The target was a protein-tyrosine-phosphatase from Planctomycetota.

Target sequence: MSTERTSVLFVCLGNICRSPMARWVMIDLARDRGVLQRLDIDSCGTGDWHSGEPADPRSATCAARNGLKTDHVARQFARDDGERFEYILVMDRSNQRDVLAMGAPKHKVRLLRSFDPLLIDAHERELEVPDPYYGGEQGFEQMYQMIRRACNGLLDTLPLR

Starting minibinder sequence: PGLSEEEVEELFYRIALEESGDEERARELASRYGKKMFRLFEHAPREILERNIRLVAADRLSR

The predicted pose of the binder on its target:
């Protein structure tokens, strides 16, 4: 009997566009690999103004078009998340700065796209998932593709049994 | 996979050579990316490291 799970928290600003997509993608990829039972996967935002809300319908539509389940209730990063999660994966450098200020242990906080193997030589500013909130449909599809590739790389590196 | 940095670099070279048929180009890519691949996939199974080396090599050869 194994009771250990690897715990991963995805973080963006509002927890309605980027980090819900990352959670949905990660769950789907982990299920396809047969390792979902080895993972504890959640998402949150650095801000609180969407707490209790479902995902942005544009993210949900993009996810559904790509075959993903889209259940979600937005929430803000809580102080105990720093202890509860082993990996705190942020979408951009503003998210990184904010979760650190909110008490996340520095060694747990990584830009999500640092796990994308095709970005192995990229500068830090190239490791962001831009906020699609004010963009068009193409921005949401680009967000999905960036997140999916990084989540595949993440799964390749996690110490799963 | 328990490989040394040098062993990962050599693995990169062999995969890139297989993909390109170009010894000089394969050596260049292995020299440039081998250390980074070692660091990123140090704890990954061998087959996962190889898949990712092939992914990176194929991408860089297409440029």
């Amino acid at each position: 009997m194994s009771t250990e799970r690897t715990s991963v928290l995805f973080v963006c600003l509002g927890n309605i566009c980027r980090s819900p997509m990352a959670r949905w993608v990660m769950i789907d990829l982990a299920r396809d690999r047969g390792v979902l039972q080895r993972l504890d996967i959640d998402s949150c935002g650095t801000g609180d103004w969407h707490s209790g809300e479902p995902a942005d319908p544009r993210s949900a539509t993009c996810a559904a078009r790509n075959g993903l389940k889209t259940d979600h209730v937005a929430r803000q990063f809580a102080r105990d998340d720093g202890e509860r999660f082993e990996y705190i994966l942020v979408m951009d450098r503003s998210n990184q700065r904010d979760v650190l200020a909110m008490g996340a242990p520095k060694h747990k906080v990584r830009l999500l796209r640092s796990f994308d193997p095709l970005l192995i030589d990229a500068h830090e500013r190239e490791l962001e998932v831009p906020d699609p909130y004010y963009g068009g449909e193409q921005g949401f599809e680009q967000m999905y593709q960036m997140i999916r590739r990084a989540c595949n790389g993440l799964l390749d590196t996690l110490p799963l049994r | 996979p328990g490989l040394s940095e040098e062993e990962v670099e050599e693995l990169f070279y062999r995969i890139a050579l297989e993909e390109s048929g170009d010894e000089e180009r394969a050596r260049e890519l292995a020299s440039r990316y081998g250390k980074k691949m070692f660091r990123l996939f140090e704890h990954a199974p061998r087959e996962i490291l190889e898949r990712n080396i092939r992914l990176v090599a194929a991408d860089r050869l297409s440029r």

All structures and binding outcomes below were predicted by computation, and none was measured.

## Step 1: L40S

Binder residue L40, in helix 2, rested against target T157. Mutating it to serine made the modelled interaction weaker, so the starting design remained the current lead. S40 only grazed T157, probably because a short, polar side chain could not cover the surface that leucine had buried.

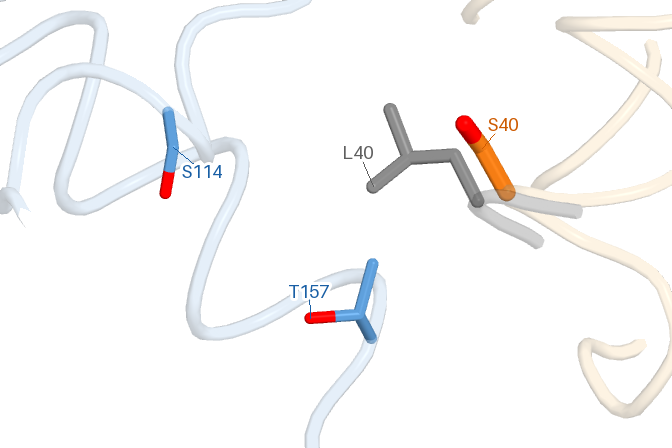
L40S near target S114 and T157, with the old side chain in gray, the new one in orange and target residues in blue. Only one of the repeated predictions is pictured each time, with dashes for its possible hydrogen bonds; the text goes by what most predictions agree on, which may be fewer bonds.

## Step 2: H43F

H43, in a binder loop, had no consistent contact with the target. With phenylalanine there, the design ranked about level with the current lead, and the mutation was dropped. The new ring merely brushed target T157, apparently burying too little surface to matter.

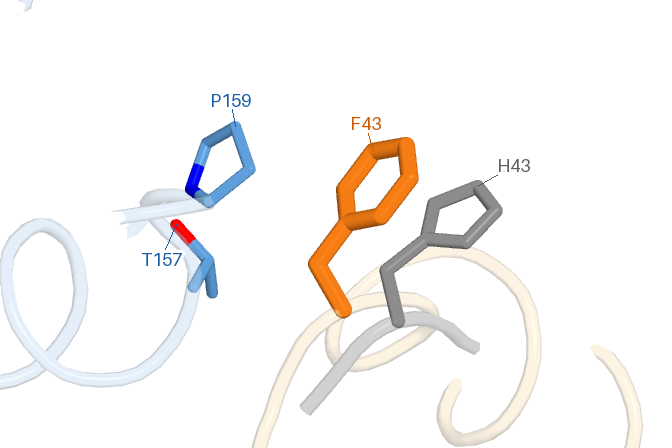
H43F with target T157 and P159.

## Step 3: N52S

In binder helix 3, N52 formed a hydrogen bond with target D156. Replacing it with serine was expected to reduce affinity and was not kept. S52 lost the bond and hardly reached D156. Serine can also donate a hydrogen bond, so the likely problem was its shorter reach.

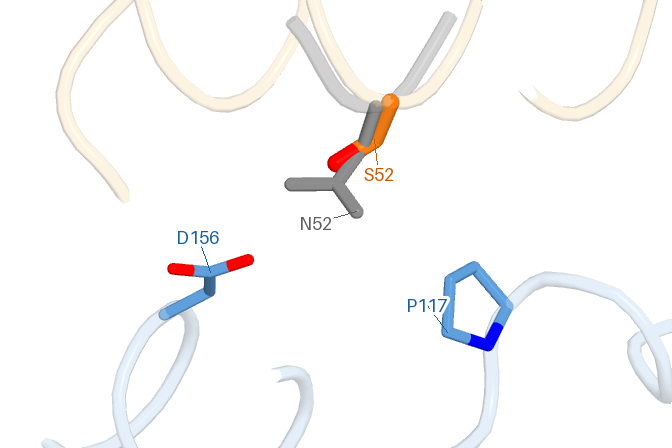
N52S with target P117 and D156.

## Step 4: K36D

K36, in binder helix 2, lay against target I120. Reversing its charge with aspartate left the modelled interaction essentially unchanged, and lysine stayed. D36 still touched I120, which suggested that this contact did not depend on a positive charge.

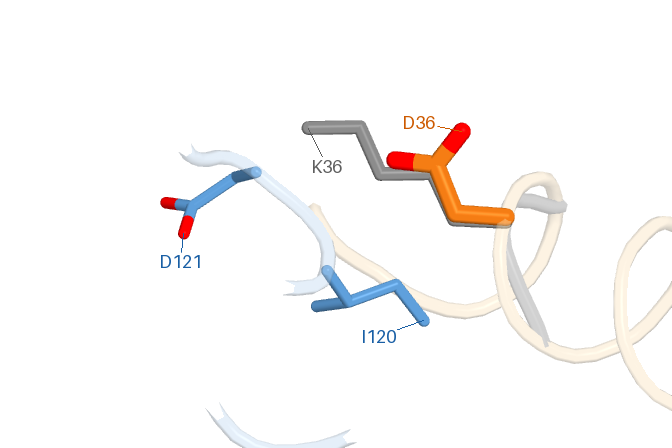
K36D with target I120 and D121.

## Step 5: E24A

E24 also belonged to binder helix 2 but did not engage the target. The alanine variant ranked much the same as the current lead and was set aside. A24 made no contact either, consistent with a position outside the interface.

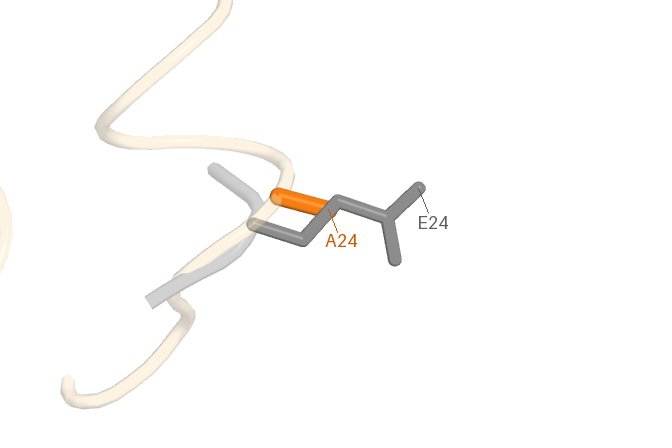
E24A, with no target residue close enough to be drawn.

## Step 6: Y33H

Binder Y33, in helix 2, leaned on target I120 and D121 and hydrogen-bonded to D121. Histidine was expected to have little effect on affinity, and tyrosine was retained. H33 had only marginal contact with either residue, and the salt bridge from binder R32 to D121 also disappeared. These losses seemed tolerable, perhaps because binder R60 offered D121 another partner.

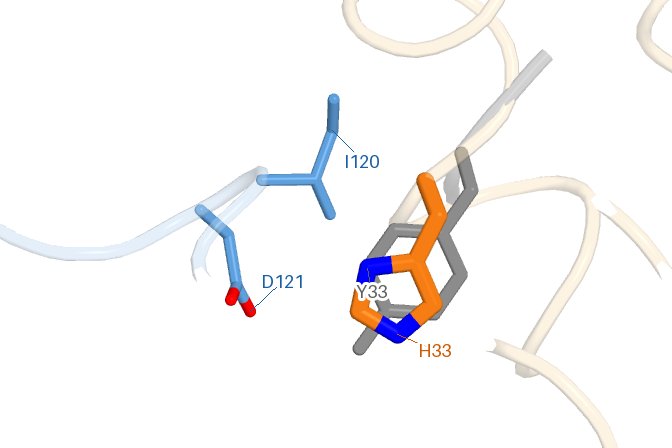
Y33H with target I120 and D121.

## Step 7: R60Y

From binder helix 3, R60 made a hydrogen bond to the backbone of target L118 and a salt bridge with target D121. The tyrosine variant ranked lower and was discarded. Y60 had no lasting contact with the target, although binder K36 gained a salt bridge with D121. That bridge evidently did not replace a long, flexible arginine that could serve both a backbone carbonyl and an acidic side chain.

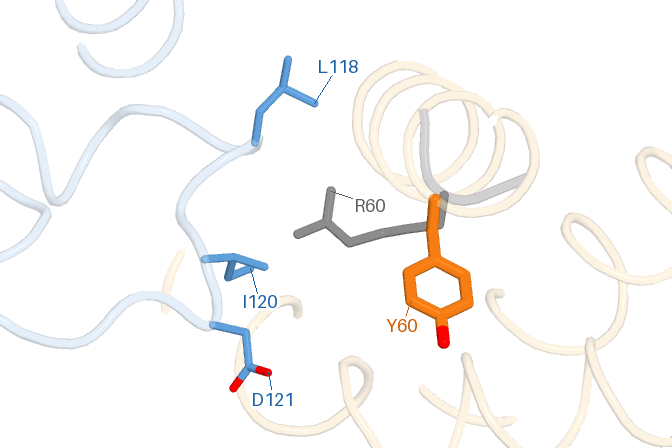
R60Y with target L118, I120 and D121.

## Step 8: D59M

D59, in binder helix 3, sat against target L118. With methionine in its place, the modelled interaction became far weaker, and the current lead stood. The variant could not be placed reliably on the target, so no new contacts could be assigned. A hydrophobic residue might seem a natural partner for leucine, and the original contact did not explain this result.

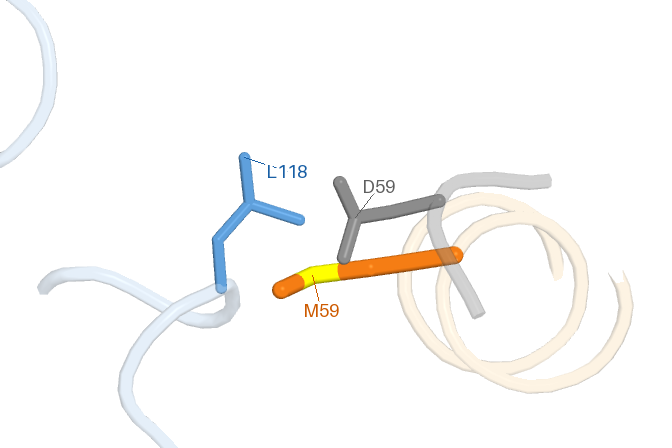
D59M with target L118.

## Step 9: R51A

R51, in binder helix 3, formed a salt bridge with target D156 but also lay near the positively charged target R33. Trimming it to alanine made no appreciable difference to the ranking, and the mutation was not adopted. A51 was out of contact with the target. Losing an attraction and a repulsion together may have roughly cancelled out.

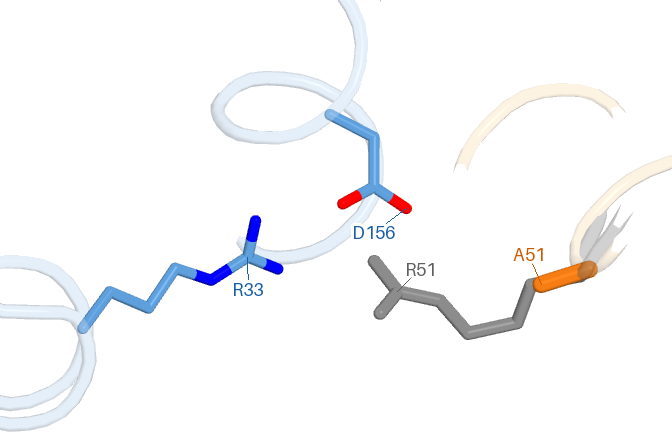
R51A with target R33 and D156.

## Step 10: V8G

V8 sat in binder helix 1 without a regular target contact. Glycine here was expected to enhance affinity, and this variant became the current lead. G8 did not touch the target either, but binder L40 gained contact with target I120, and binder F41 with target P117. Removing the valine side chain may have let the helices settle differently. Any such effect was indirect and hard to anticipate, since glycine usually destabilizes a helix.

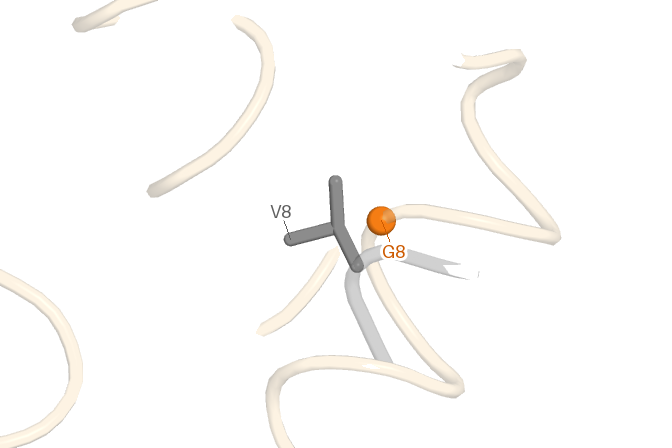
V8G, with no target residue near enough to be shown.

## Step 11: L55F

L55, in binder helix 3, made a hydrophobic contact with target L118. Enlarging it to phenylalanine left the modelled interaction about as strong as in the current lead, so leucine stayed. F55 reached target P117 and R149 as well as L118. The site apparently had room for a ring, but touching more residues brought no predicted benefit.

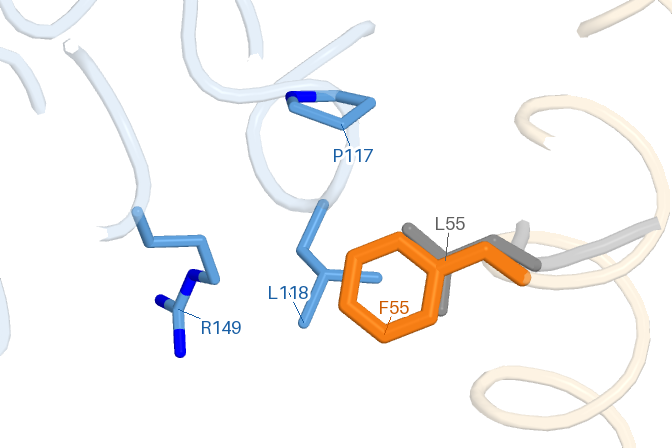
L55F with target P117, L118 and R149.

## Step 12: L40S

In the current lead, which carried V8G, binder L40 touched both I120 and T157 of the target. Serine in this background ranked far lower and was rejected again. S40 kept only a faint contact with T157, and binder F41 lost target P117, although binder L55 picked it up. The penalty was larger than in step 1, plausibly because the leucine now supported more of the interface.

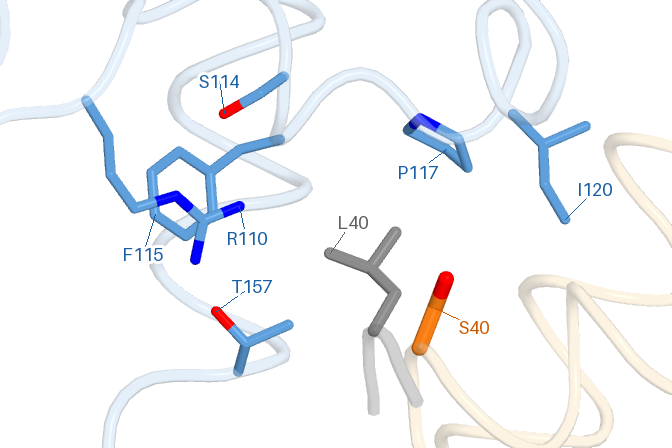
L40S with target R110, S114, F115, P117, I120 and T157.

## Step 13: G2D

G2, in the loop at the binder's N-terminus, had no persistent target contact. Mutation to aspartate made the modelled interaction stronger, and it joined V8G in the current lead. D2 stayed clear of the target, while binder K36 gained contact with target D121 and binder R60 hydrogen-bonded to the backbone of target I120. Aspartate restricts the backbone more than glycine and can stabilize the start of a helix, but the contacts did not establish why a distant change helped.

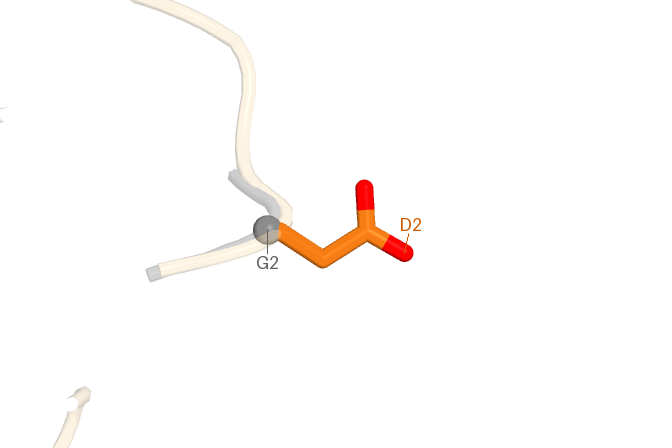
G2D, with no target residue within drawing range.

## Step 14: I48H

I48, in binder helix 3, rested against target D156. The histidine variant ranked higher and became the current lead, retaining G2D and V8G. H48 preserved that contact and added a hydrogen bond to the D156 backbone, which isoleucine's side chain cannot make. That bond was a likely source of the gain, though other contacts moved too. Binder A44 met target T157, and binder R60 took over the salt bridge to target D121 from binder K36 while losing its bond to the target I120 backbone.

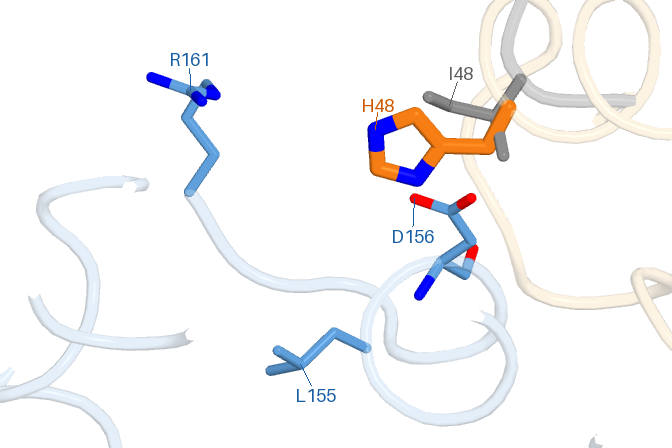
I48H with target L155, D156 and R161.

## Step 15: R51M

Binder R51 still paired with target D156 while lying close to target R33. Methionine was expected to leave affinity about the same and was not carried forward. M51 scarcely touched D156, and the salt bridge to target D121 passed from binder R60 back to binder K36. As with alanine, removing the charge may have traded a favorable interaction for relief from an unfavorable one.

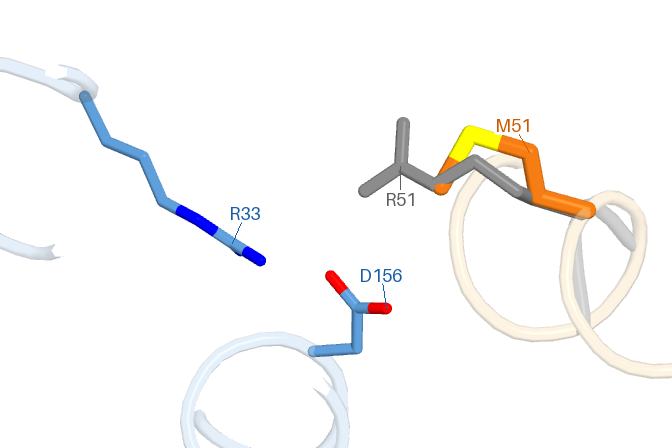
R51M with target R33 and D156.

## Step 16: V56R

V56, in binder helix 3, nestled against target P117. Arginine made the modelled interaction much weaker, leaving the current lead in place. R56 touched target L118 and hydrogen-bonded to the backbones of L118 and I120, and binder K36 gained a salt bridge with target D121. However, position 56 and binder F41 both lost P117, while binder L55 and R60 lost their hold on L118. The long, charged side chain probably disrupted a close hydrophobic fit and competed with R60.

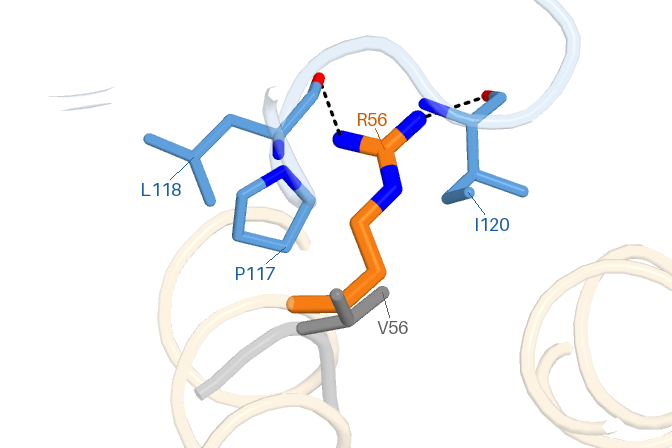
V56R with target P117, L118 and I120.

## The final design and what the target favors

The best design carried G2D, V8G and I48H. It ranked far higher than the start, and its interface was predicted with confidence.

Final sequence: PDLSEEEGEELFYRIALEESGDEERARELASRYGKKMFRLFEHAPREHLERNIRLVAADRLSR

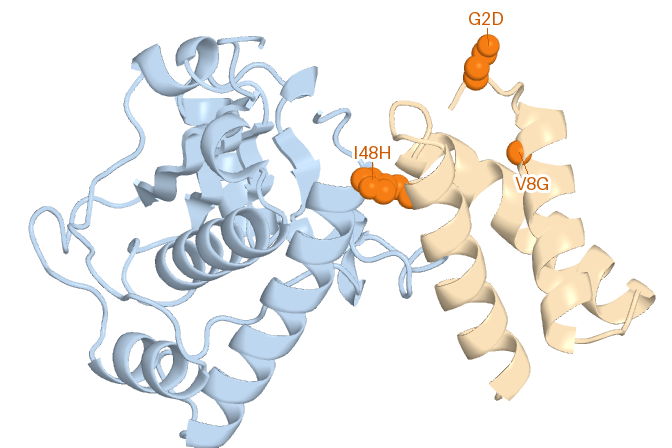
The final complex, with the target in pale blue, the binder in pale orange and side chains that differ from the start as orange spheres.

The predictions favored nonpolar side chains from binder helices 2 and 3 against target F115, P117, L118, I120 and T157. Binder position 40 called for a sizeable hydrophobic residue such as leucine, and position 56 for a compact one such as valine. Position 55 accepted leucine or phenylalanine. Binder M37 and F41 also contributed contacts but were never varied.

Around this patch, the predictions favored hydrogen-bond donors with enough reach: binder H48 and N52 for target D156, and binder R60 for the target L118 backbone and D121. Binder positions 24, 33, 36, 43 and 51 tolerated the substitutions tried, while D2 and G8 appeared to help indirectly.

The changes to avoid were serine at binder position 40 or 52, arginine at 56, methionine at 59 and tyrosine at 60. Added contacts did not by themselves raise predicted affinity, especially when they displaced existing packing.